Recognition of a DUF1572 domain-containing protein by a minibinder

Target, a DUF1572 domain-containing protein from Planctomycetota, or possibly one domain of it: MTADELAAAVGAAAAHELDRALDRIKHCLGQLTDDQVWHRSQPGLNSIGNLILHLCGNLRQWIVAGLGGAPDERNRSAEFAERGPVPKEELVRSLEAVAKEAKRVLAGVDARQLAEPRRIQFDVTGVAAIFNSVPHFRGHTQEIIHLTRLQLGDAYKFAWTPITPEQGAPV

Starting binder, 65 residues: GFDFDDFDDSFLYRLFGNEDDYRKFKRMQEELVEAIEDVDEEGAIALTGQTFDFMNYIFLKNFFQ

The site was largely helical and nonpolar. The binder's second helix lay against target L6, A7, A115, V127 and F131. Its third helix ran from target M1 and L6, across F131, V134 and P135, to H136 and R138, while its first helix met target W62 and F122. The structures and binding effects described here were calculated; none was measured. Each step was compared with the current lead, initially the starting binder.

1. Predicted binding after F7→Y/E41→F/F52→I deteriorated sharply, and the starting binder was kept. Binder F7 had only grazed the target, whereas E41 in helix 3 had rested on target M1 and L6, and F52 on target A14, F131, V134 and P135. The variant could not be placed reliably. A shorter, branched isoleucine may have covered that nonpolar patch poorly, but three substitutions shared the result.

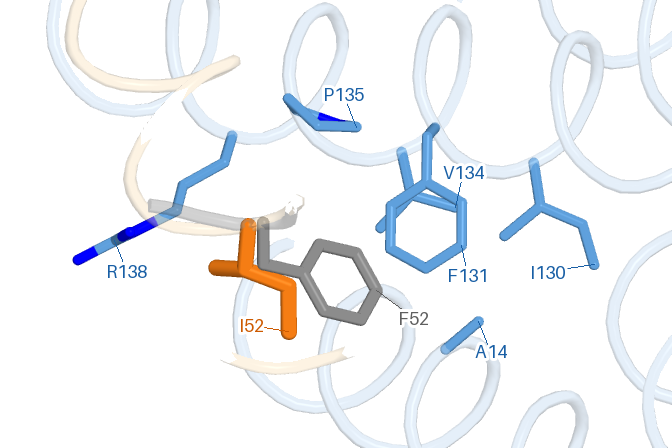
F52→I, overlaid on the earlier pose, near target A14, F131, V134 and P135, with the old side chain gray, the new one orange and target residues blue. Here and below, any dashes link polar atoms that lie close in one sampled model; the description keeps to bonds found in a majority of the models.

2. Probably, I36→V left the binder holding the target more tightly, as modeled, and the variant became the current lead. In helix 2, the isoleucine had lain against target L6 and A7. Valine kept A7 and exchanged L6 for A111 and L114, although binder F11 left target W62. Being one carbon smaller, valine presumably settled better into this alanine-lined recess.

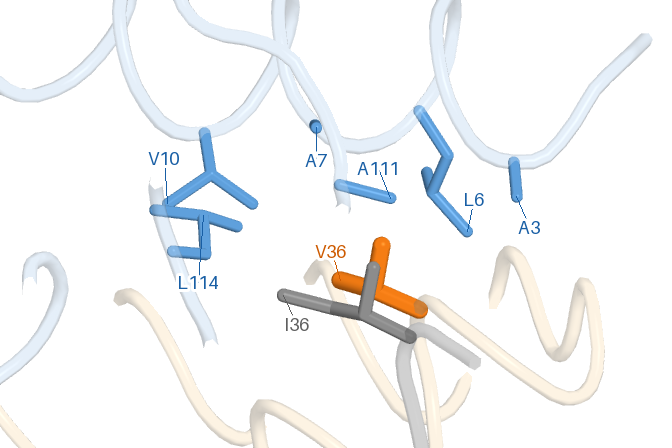
I36→V among target A3, L6, A7, V10, A111 and L114.

3. Modeling suggested that, upon D3→S/F4→L/V39→A, the binder lost much of its affinity, so the lead was unchanged. Binder positions 3 and 4 had no stable contacts before or after. V39, in the loop between helices 2 and 3, had covered target T2 and A3, whereas alanine only brushed M1, A3 and L6. This lost packing was the likeliest cause, despite a new contact between binder F64 and target Q142.

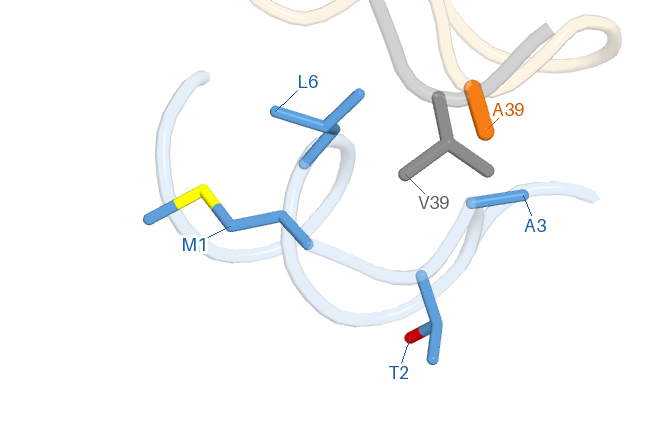
V39→A beside target M1, T2, A3 and L6.

4. The computed effect of E41→D/A44→L/F52→W on binding was strongly unfavorable, and the variant was dropped. No dependable pose emerged. Binder E41 and A44 had both lain against target L6, and F52 against the patch around target F131. Leucine and tryptophan each added bulk to an already occupied interface, so crowding was a plausible explanation.

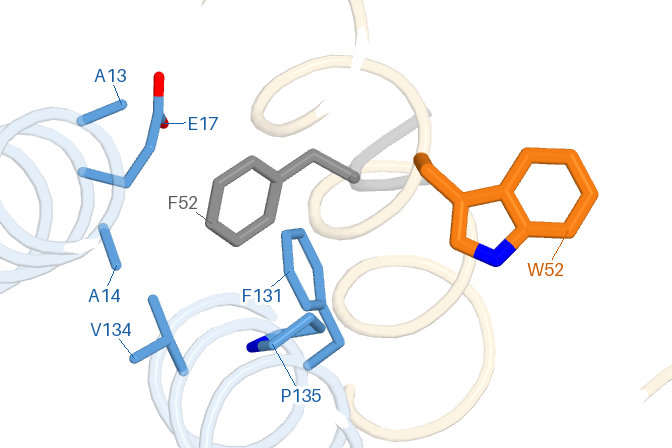
F52→W, overlaid on the earlier pose, near target A13, A14, E17, F131, V134 and P135.

5. For the D9→E/T51→L variant, the interface was predicted to bind better, and both substitutions were carried forward. Binder E9 in helix 1 barely reached target D123. L51 in helix 3 met target F131, as threonine had, but offered the ring a larger, wholly nonpolar surface and generally suits a helix better. The pose shifted: binder F11 and L12 settled on target W62, and V33 on L114, while binder Q29 lost its hydrogen bond to target T125. Neither substitution was tested alone.

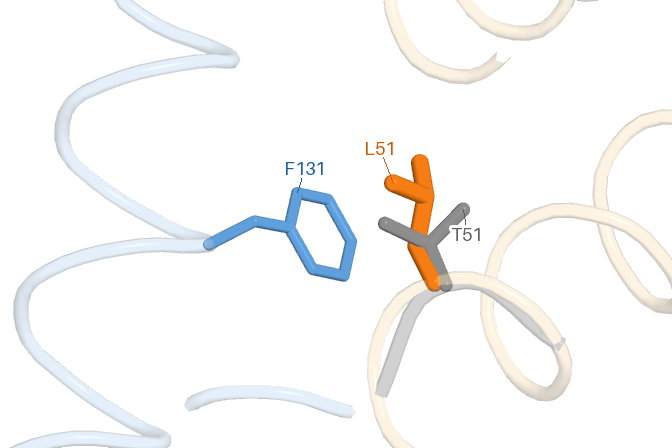
T51→L beside target F131.

6. The F7→L/F25→Y form was expected to grip the target about as tightly as the current lead, which was retained. In helix 2, F25 had touched target A128; tyrosine instead lay against F131 and hydrogen-bonded to its backbone. Binder L7 only skimmed target W62. As the pose moved, binder F11 and L12 left that tryptophan and M55 left target F131, so gains and losses may have canceled.

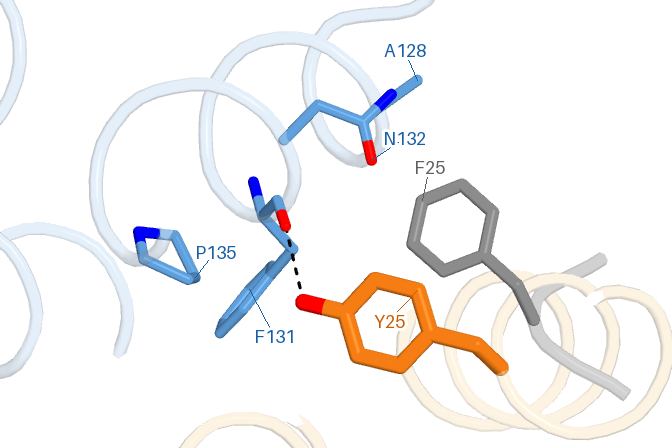
F25→Y near target A128, F131, N132 and P135.

7. Predicted binding after D5→Y/F25→Y/E41→K improved, giving a new lead. In the binder's N-terminal loop, D5 had made no lasting contact. Y5 nestled among the target's N46, L51, H54, F80 and H140 and hydrogen-bonded to E143 and, through the backbone, to R76. Binder Y25 rested on target F131 and formed hydrogen bonds with F131 and N132, while K41 kept the glutamate's contacts with target M1 and L6. Binder F7 also engaged target W62 and N132. Since Y25 had brought no net gain in step 6, anchoring of the loop by Y5 was an attractive but unproven explanation.

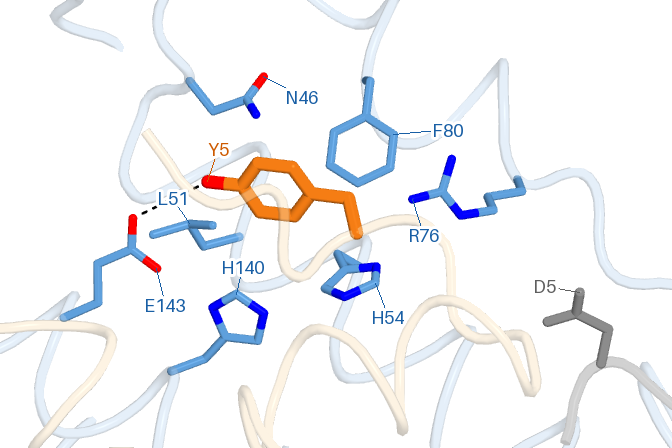
D5→Y, with the old binder overlaid on the new pose, among target N46, L51, H54, R76, F80, H140 and E143.

8. In all likelihood, F59→S weakened modeled binding, and it was not adopted. The phenylalanine in helix 3 had covered target P135 and H136, whose rings make good partners for an aromatic face. Serine held neither. Binder F4 also lost its backbone hydrogen bond to target H136, and Y5 lost some packing, suggesting that F59 helped to support the N-terminal loop.

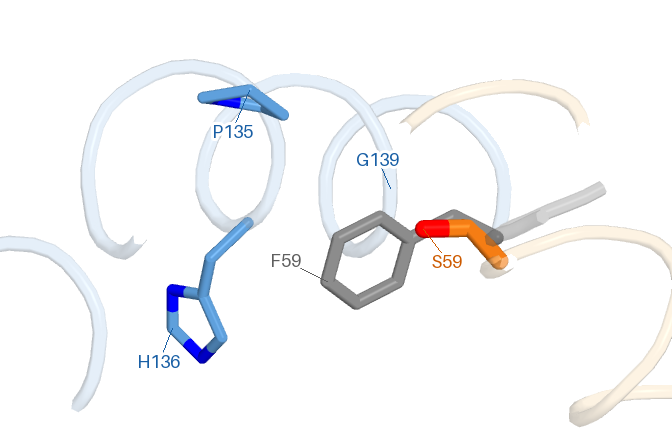
F59→S near target P135, H136 and G139.

9. Modeling suggested that, upon E9→A/D40→T/F52→E, affinity fell steeply, and the lead stood. Binder E9 had leaned on target F122, and D40 had scarcely touched target L6. F52 had spanned target A13, A14, E17, F131, V134 and P135. The variant had no convincing pose, perhaps because it put a carboxylate on a mostly nonpolar surface beside the target's own acidic E17.

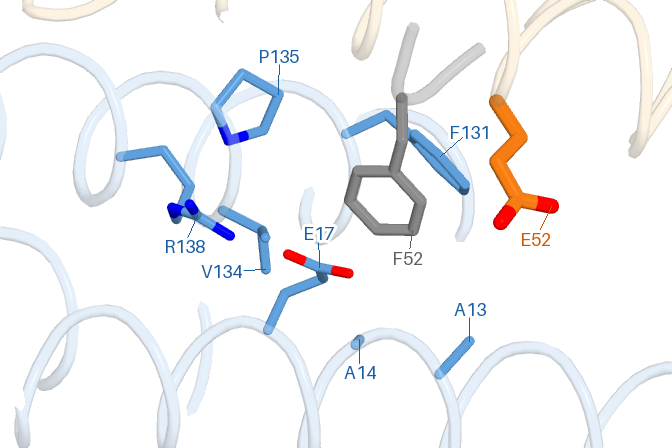
F52→E near target A13, A14, E17, F131, V134 and P135.

10. The calculated effect of F4→Q/F7→Q/L51→I was unfavorable, and none was retained. Binder F7 had packed against target W62, N132 and H136; glutamine turned to target R76 and hydrogen-bonded there. Q4 lacked the earlier backbone bond to target H136, and binder Y5 lost packing, while I51 still met target F131. The new polar contact apparently did not compensate for the loosened loop.

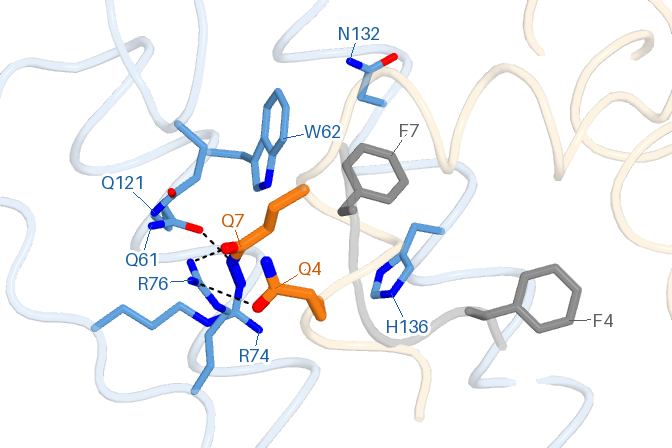
F7→Q and F4→Q near target W62, R76, Q121, N132 and H136.

11. For the F7→L/L12→M/N62→H variant, the modeled interface bound better, and it became the current lead. Binder L7 preserved the packing against target W62, N132 and H136 and added a backbone hydrogen bond to Q121. M12 met target F122 and N132, as leucine had, and binder position 62 stayed out of contact. Binder F64 gained target E143, though F4 lost its bond to target H136. The leucine at position 7 may have benefited from the loop arrangement reached in step 7, but its contribution was not isolated.

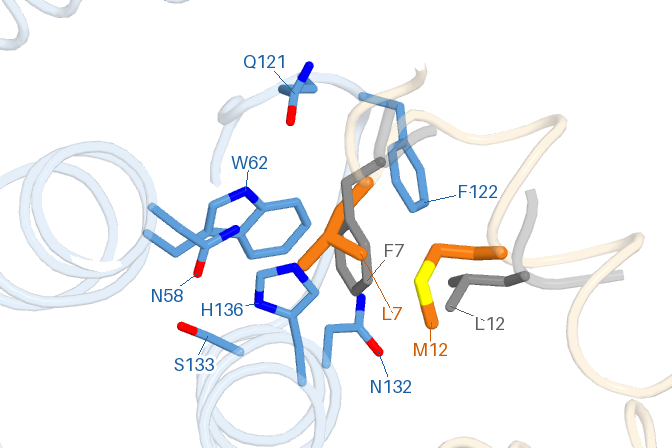
F7→L and L12→M near target W62, Q121, F122, N132 and H136.

12. The V39→G/E42→K/A44→S form was predicted to grip the target far less tightly and was set aside. Binder G39 gave up the valine's packing on target T2 and A3, S44 brought a hydroxyl against nonpolar target L6, and position 42 remained unengaged. Farther away, binder Y25 lost its hold on target F131 and its bond to the N132 backbone. As in step 3, trimming V39 may have unseated this end of the binder.

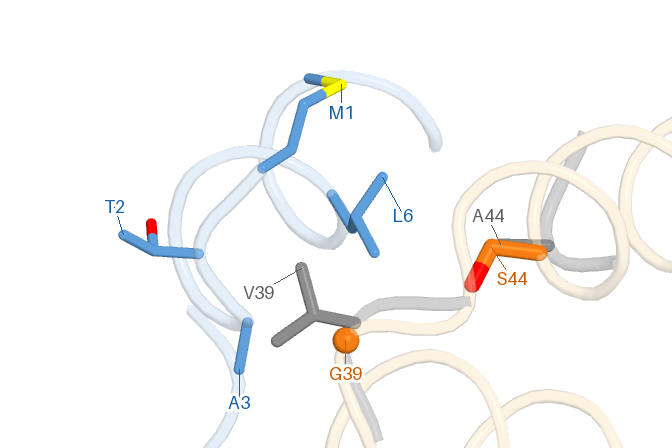
V39→G and A44→S beside target M1, T2, A3 and L6.

13. Computed binding after F2→H/K41→L/F64→H deteriorated, leaving the lead in place. Binder H2 lacked the backbone hydrogen bond that F2 had made to target N46. Near the end of helix 3, F64 had lain along target Q142, E143 and H146, but histidine found no steady partner. L41 simply kept target M1. The smaller, more polar rings seemed to release both ends of the chain.

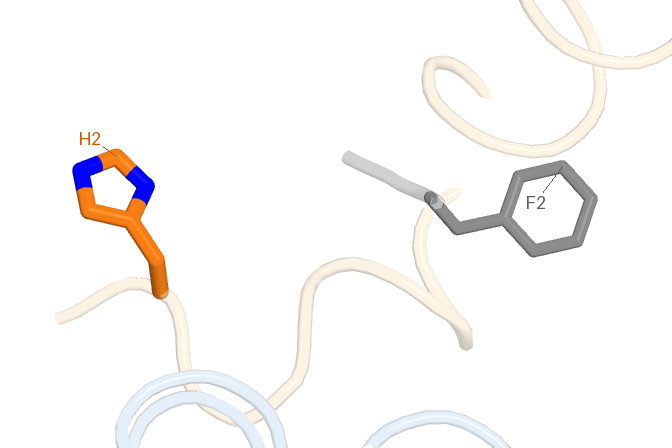
F2→H, with the old binder overlaid on the new pose and no target residue close enough to be drawn.

14. Probably, D3→P/N56→D left the binder less tightly bound in the model, and the pair was discarded. In helix 3, D56 turned the asparagine's glancing contact with target R138 into a salt bridge. However, P3 lost the aspartate's faint contacts with target R76 and F80, the pose shifted, and binder L7 left target W62, N132 and H136. Proline may have constrained the loop, outweighing any benefit from the ion pair.

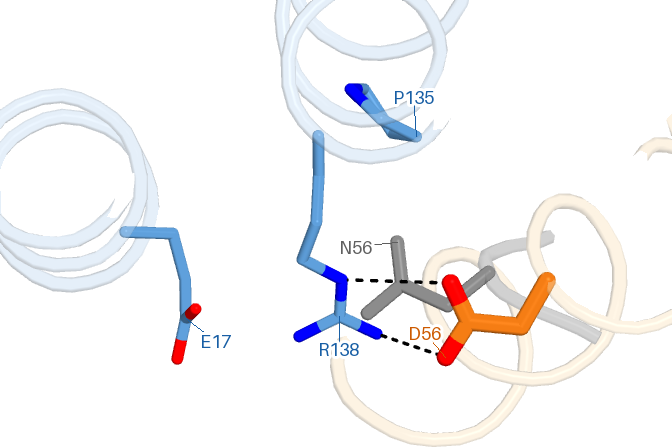
N56→D near target E17, P135 and R138.

15. Modeling suggested that, upon A44→I/L51→A/F63→S, the binder lost a great deal of affinity, and the lead was kept. No trustworthy pose was found. All three substitutions lay in helix 3: they added bulk against target L6, withdrew it from target F131, and removed the ring covering target G139 and H140. Any of these could have spoiled the fit.

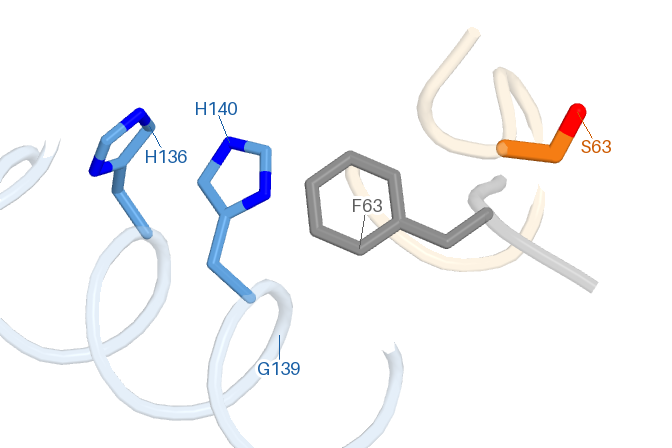
F63→S near target H136, G139 and H140.

16. The predicted effect of V33→L/F52→M/F64→D was markedly unfavorable, and the variant went no further. Binder L33 kept target L114, A115 and V127. M52 held the center of the phenylalanine's patch but missed target A13 and E17. D64 abandoned target Q142, E143 and H146, possibly repelled by the glutamate, and binder L7 also lost its packing. The two missing aromatic rings were the more likely culprits.

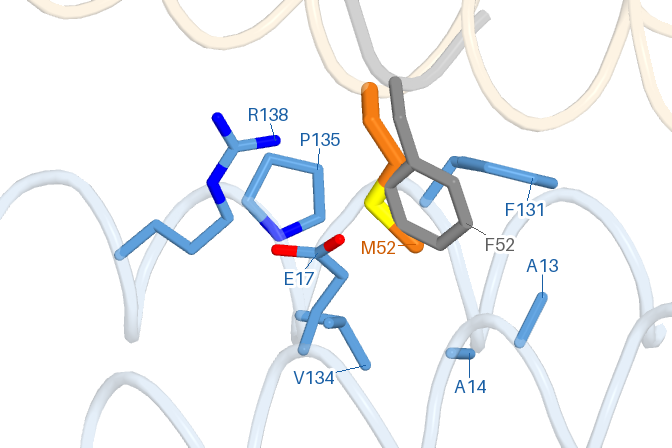
F52→M near target A13, A14, E17, F131, V134 and P135.

17. For the L7→A/V36→S/F64→W variant, the interface was computed to bind much worse, so the lead remained. Its pose was too uncertain to assign contacts. Alanine shortened the side chain facing target W62 and H136, serine put a polar group into the recess of target A3, A7, A111 and L114, and tryptophan enlarged the ring beside target H146. Their separate costs were unresolved.

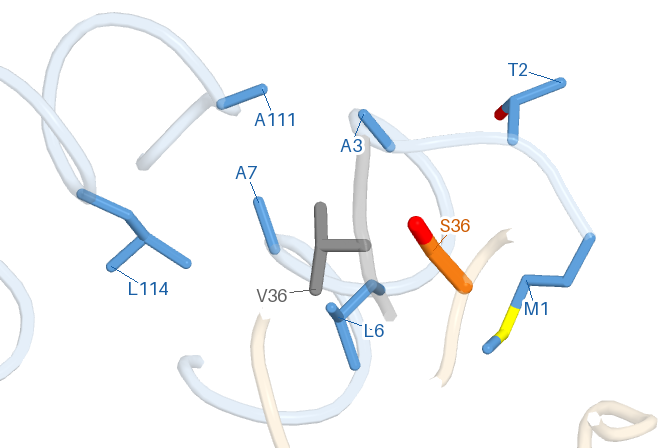
V36→S among target A3, L6, A7, A111 and L114.

18. The F4→D form was predicted to grip the target about as tightly as before and did not replace the lead. Both residues hydrogen-bonded to target R76 through the backbone, and aspartate also touched F80. Tolerance of so different a side chain suggested that, in this lead, binder position 4 contributed mainly its main chain.

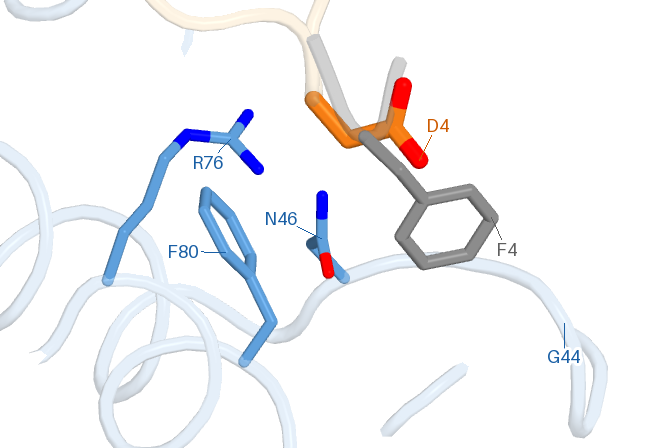
F4→D near target G44, N46, R76 and F80.

19. Modeled binding after E9→Y/M12→L/F52→V deteriorated greatly, and the variant was rejected. Binder Y9 still met target F122, but L12 only grazed F122 and N132. Of the broad patch under F52, valine retained just target F131. Farther along helix 3, binder L60 left target Q142, and F63 left G139 and H140, suggesting that the small side chain seated the helix poorly.

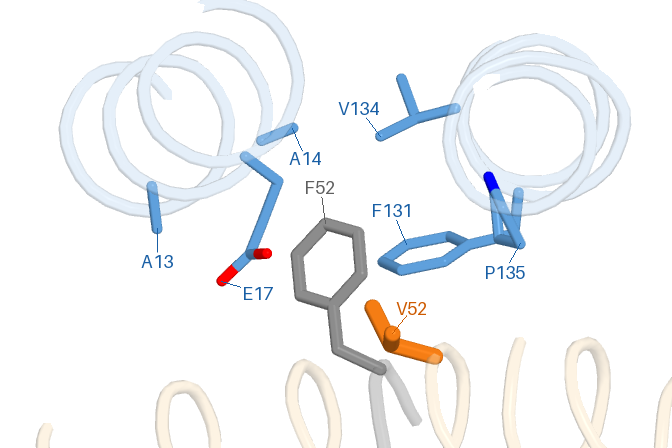
F52→V near target A13, A14, E17, F131, V134 and P135.

The best design overall was the lead from step 11, carrying D5→Y/F7→L/D9→E/L12→M/F25→Y/I36→V/E41→K/T51→L/N62→H. It had a confidently modeled interface and was predicted to bind far better than the starting binder.

Final binder: GFDFYDLDESFMYRLFGNEDDYRKYKRMQEELVEAVEDVDKEGAIALTGQLFDFMNYIFLKHFFQ

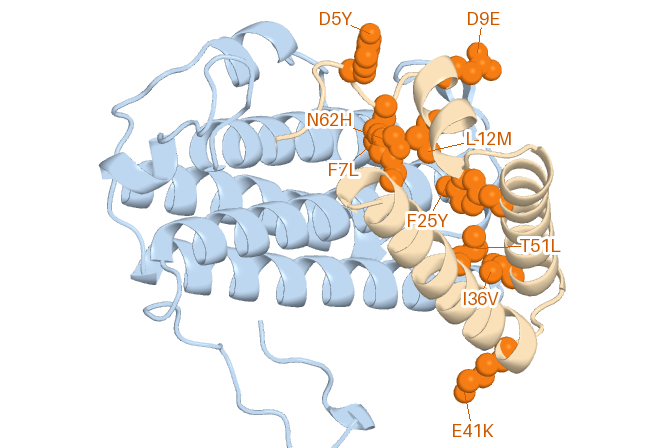
The whole final complex, with the target pale blue, the binder pale orange and the side chains that differ from the start as orange spheres.

The predictions favored a nonpolar core around target F131 and P135, supplied by binder L32, L51, F52, M55 and F59, with Y25 adding hydrogen bonds at target F131 and N132. Every variant lacking F52 fared far worse, whether the replacement was smaller, larger, flexible or charged. Other substitutions always accompanied it, but the pattern pointed to a need for the size and flat shape of a phenyl ring. The evidence for keeping F59 was direct, and phenylalanines at binder positions 63 and 64 extended the contact from target G139 to H146.

Toward the target's N terminus, the models favored compact nonpolar binder residues: valine at 33, 36 and 39, and alanine at 44. In the binder's N-terminal region, they favored leucine at 7 against target W62 and H136, methionine at 12 against F122, and a loop held by backbone hydrogen bonds and by salt bridges from binder D6 to target R74 and R76. Y5 arrived with a predicted gain, although it was not among the main contacts of the final model, and position 4 tolerated aspartate. The changes to avoid, by these predictions, were replacing the interface phenylalanines of helix 3, shrinking V39, putting polar groups into the nonpolar recesses, and gaining a hydrogen bond or salt bridge at the expense of established packing.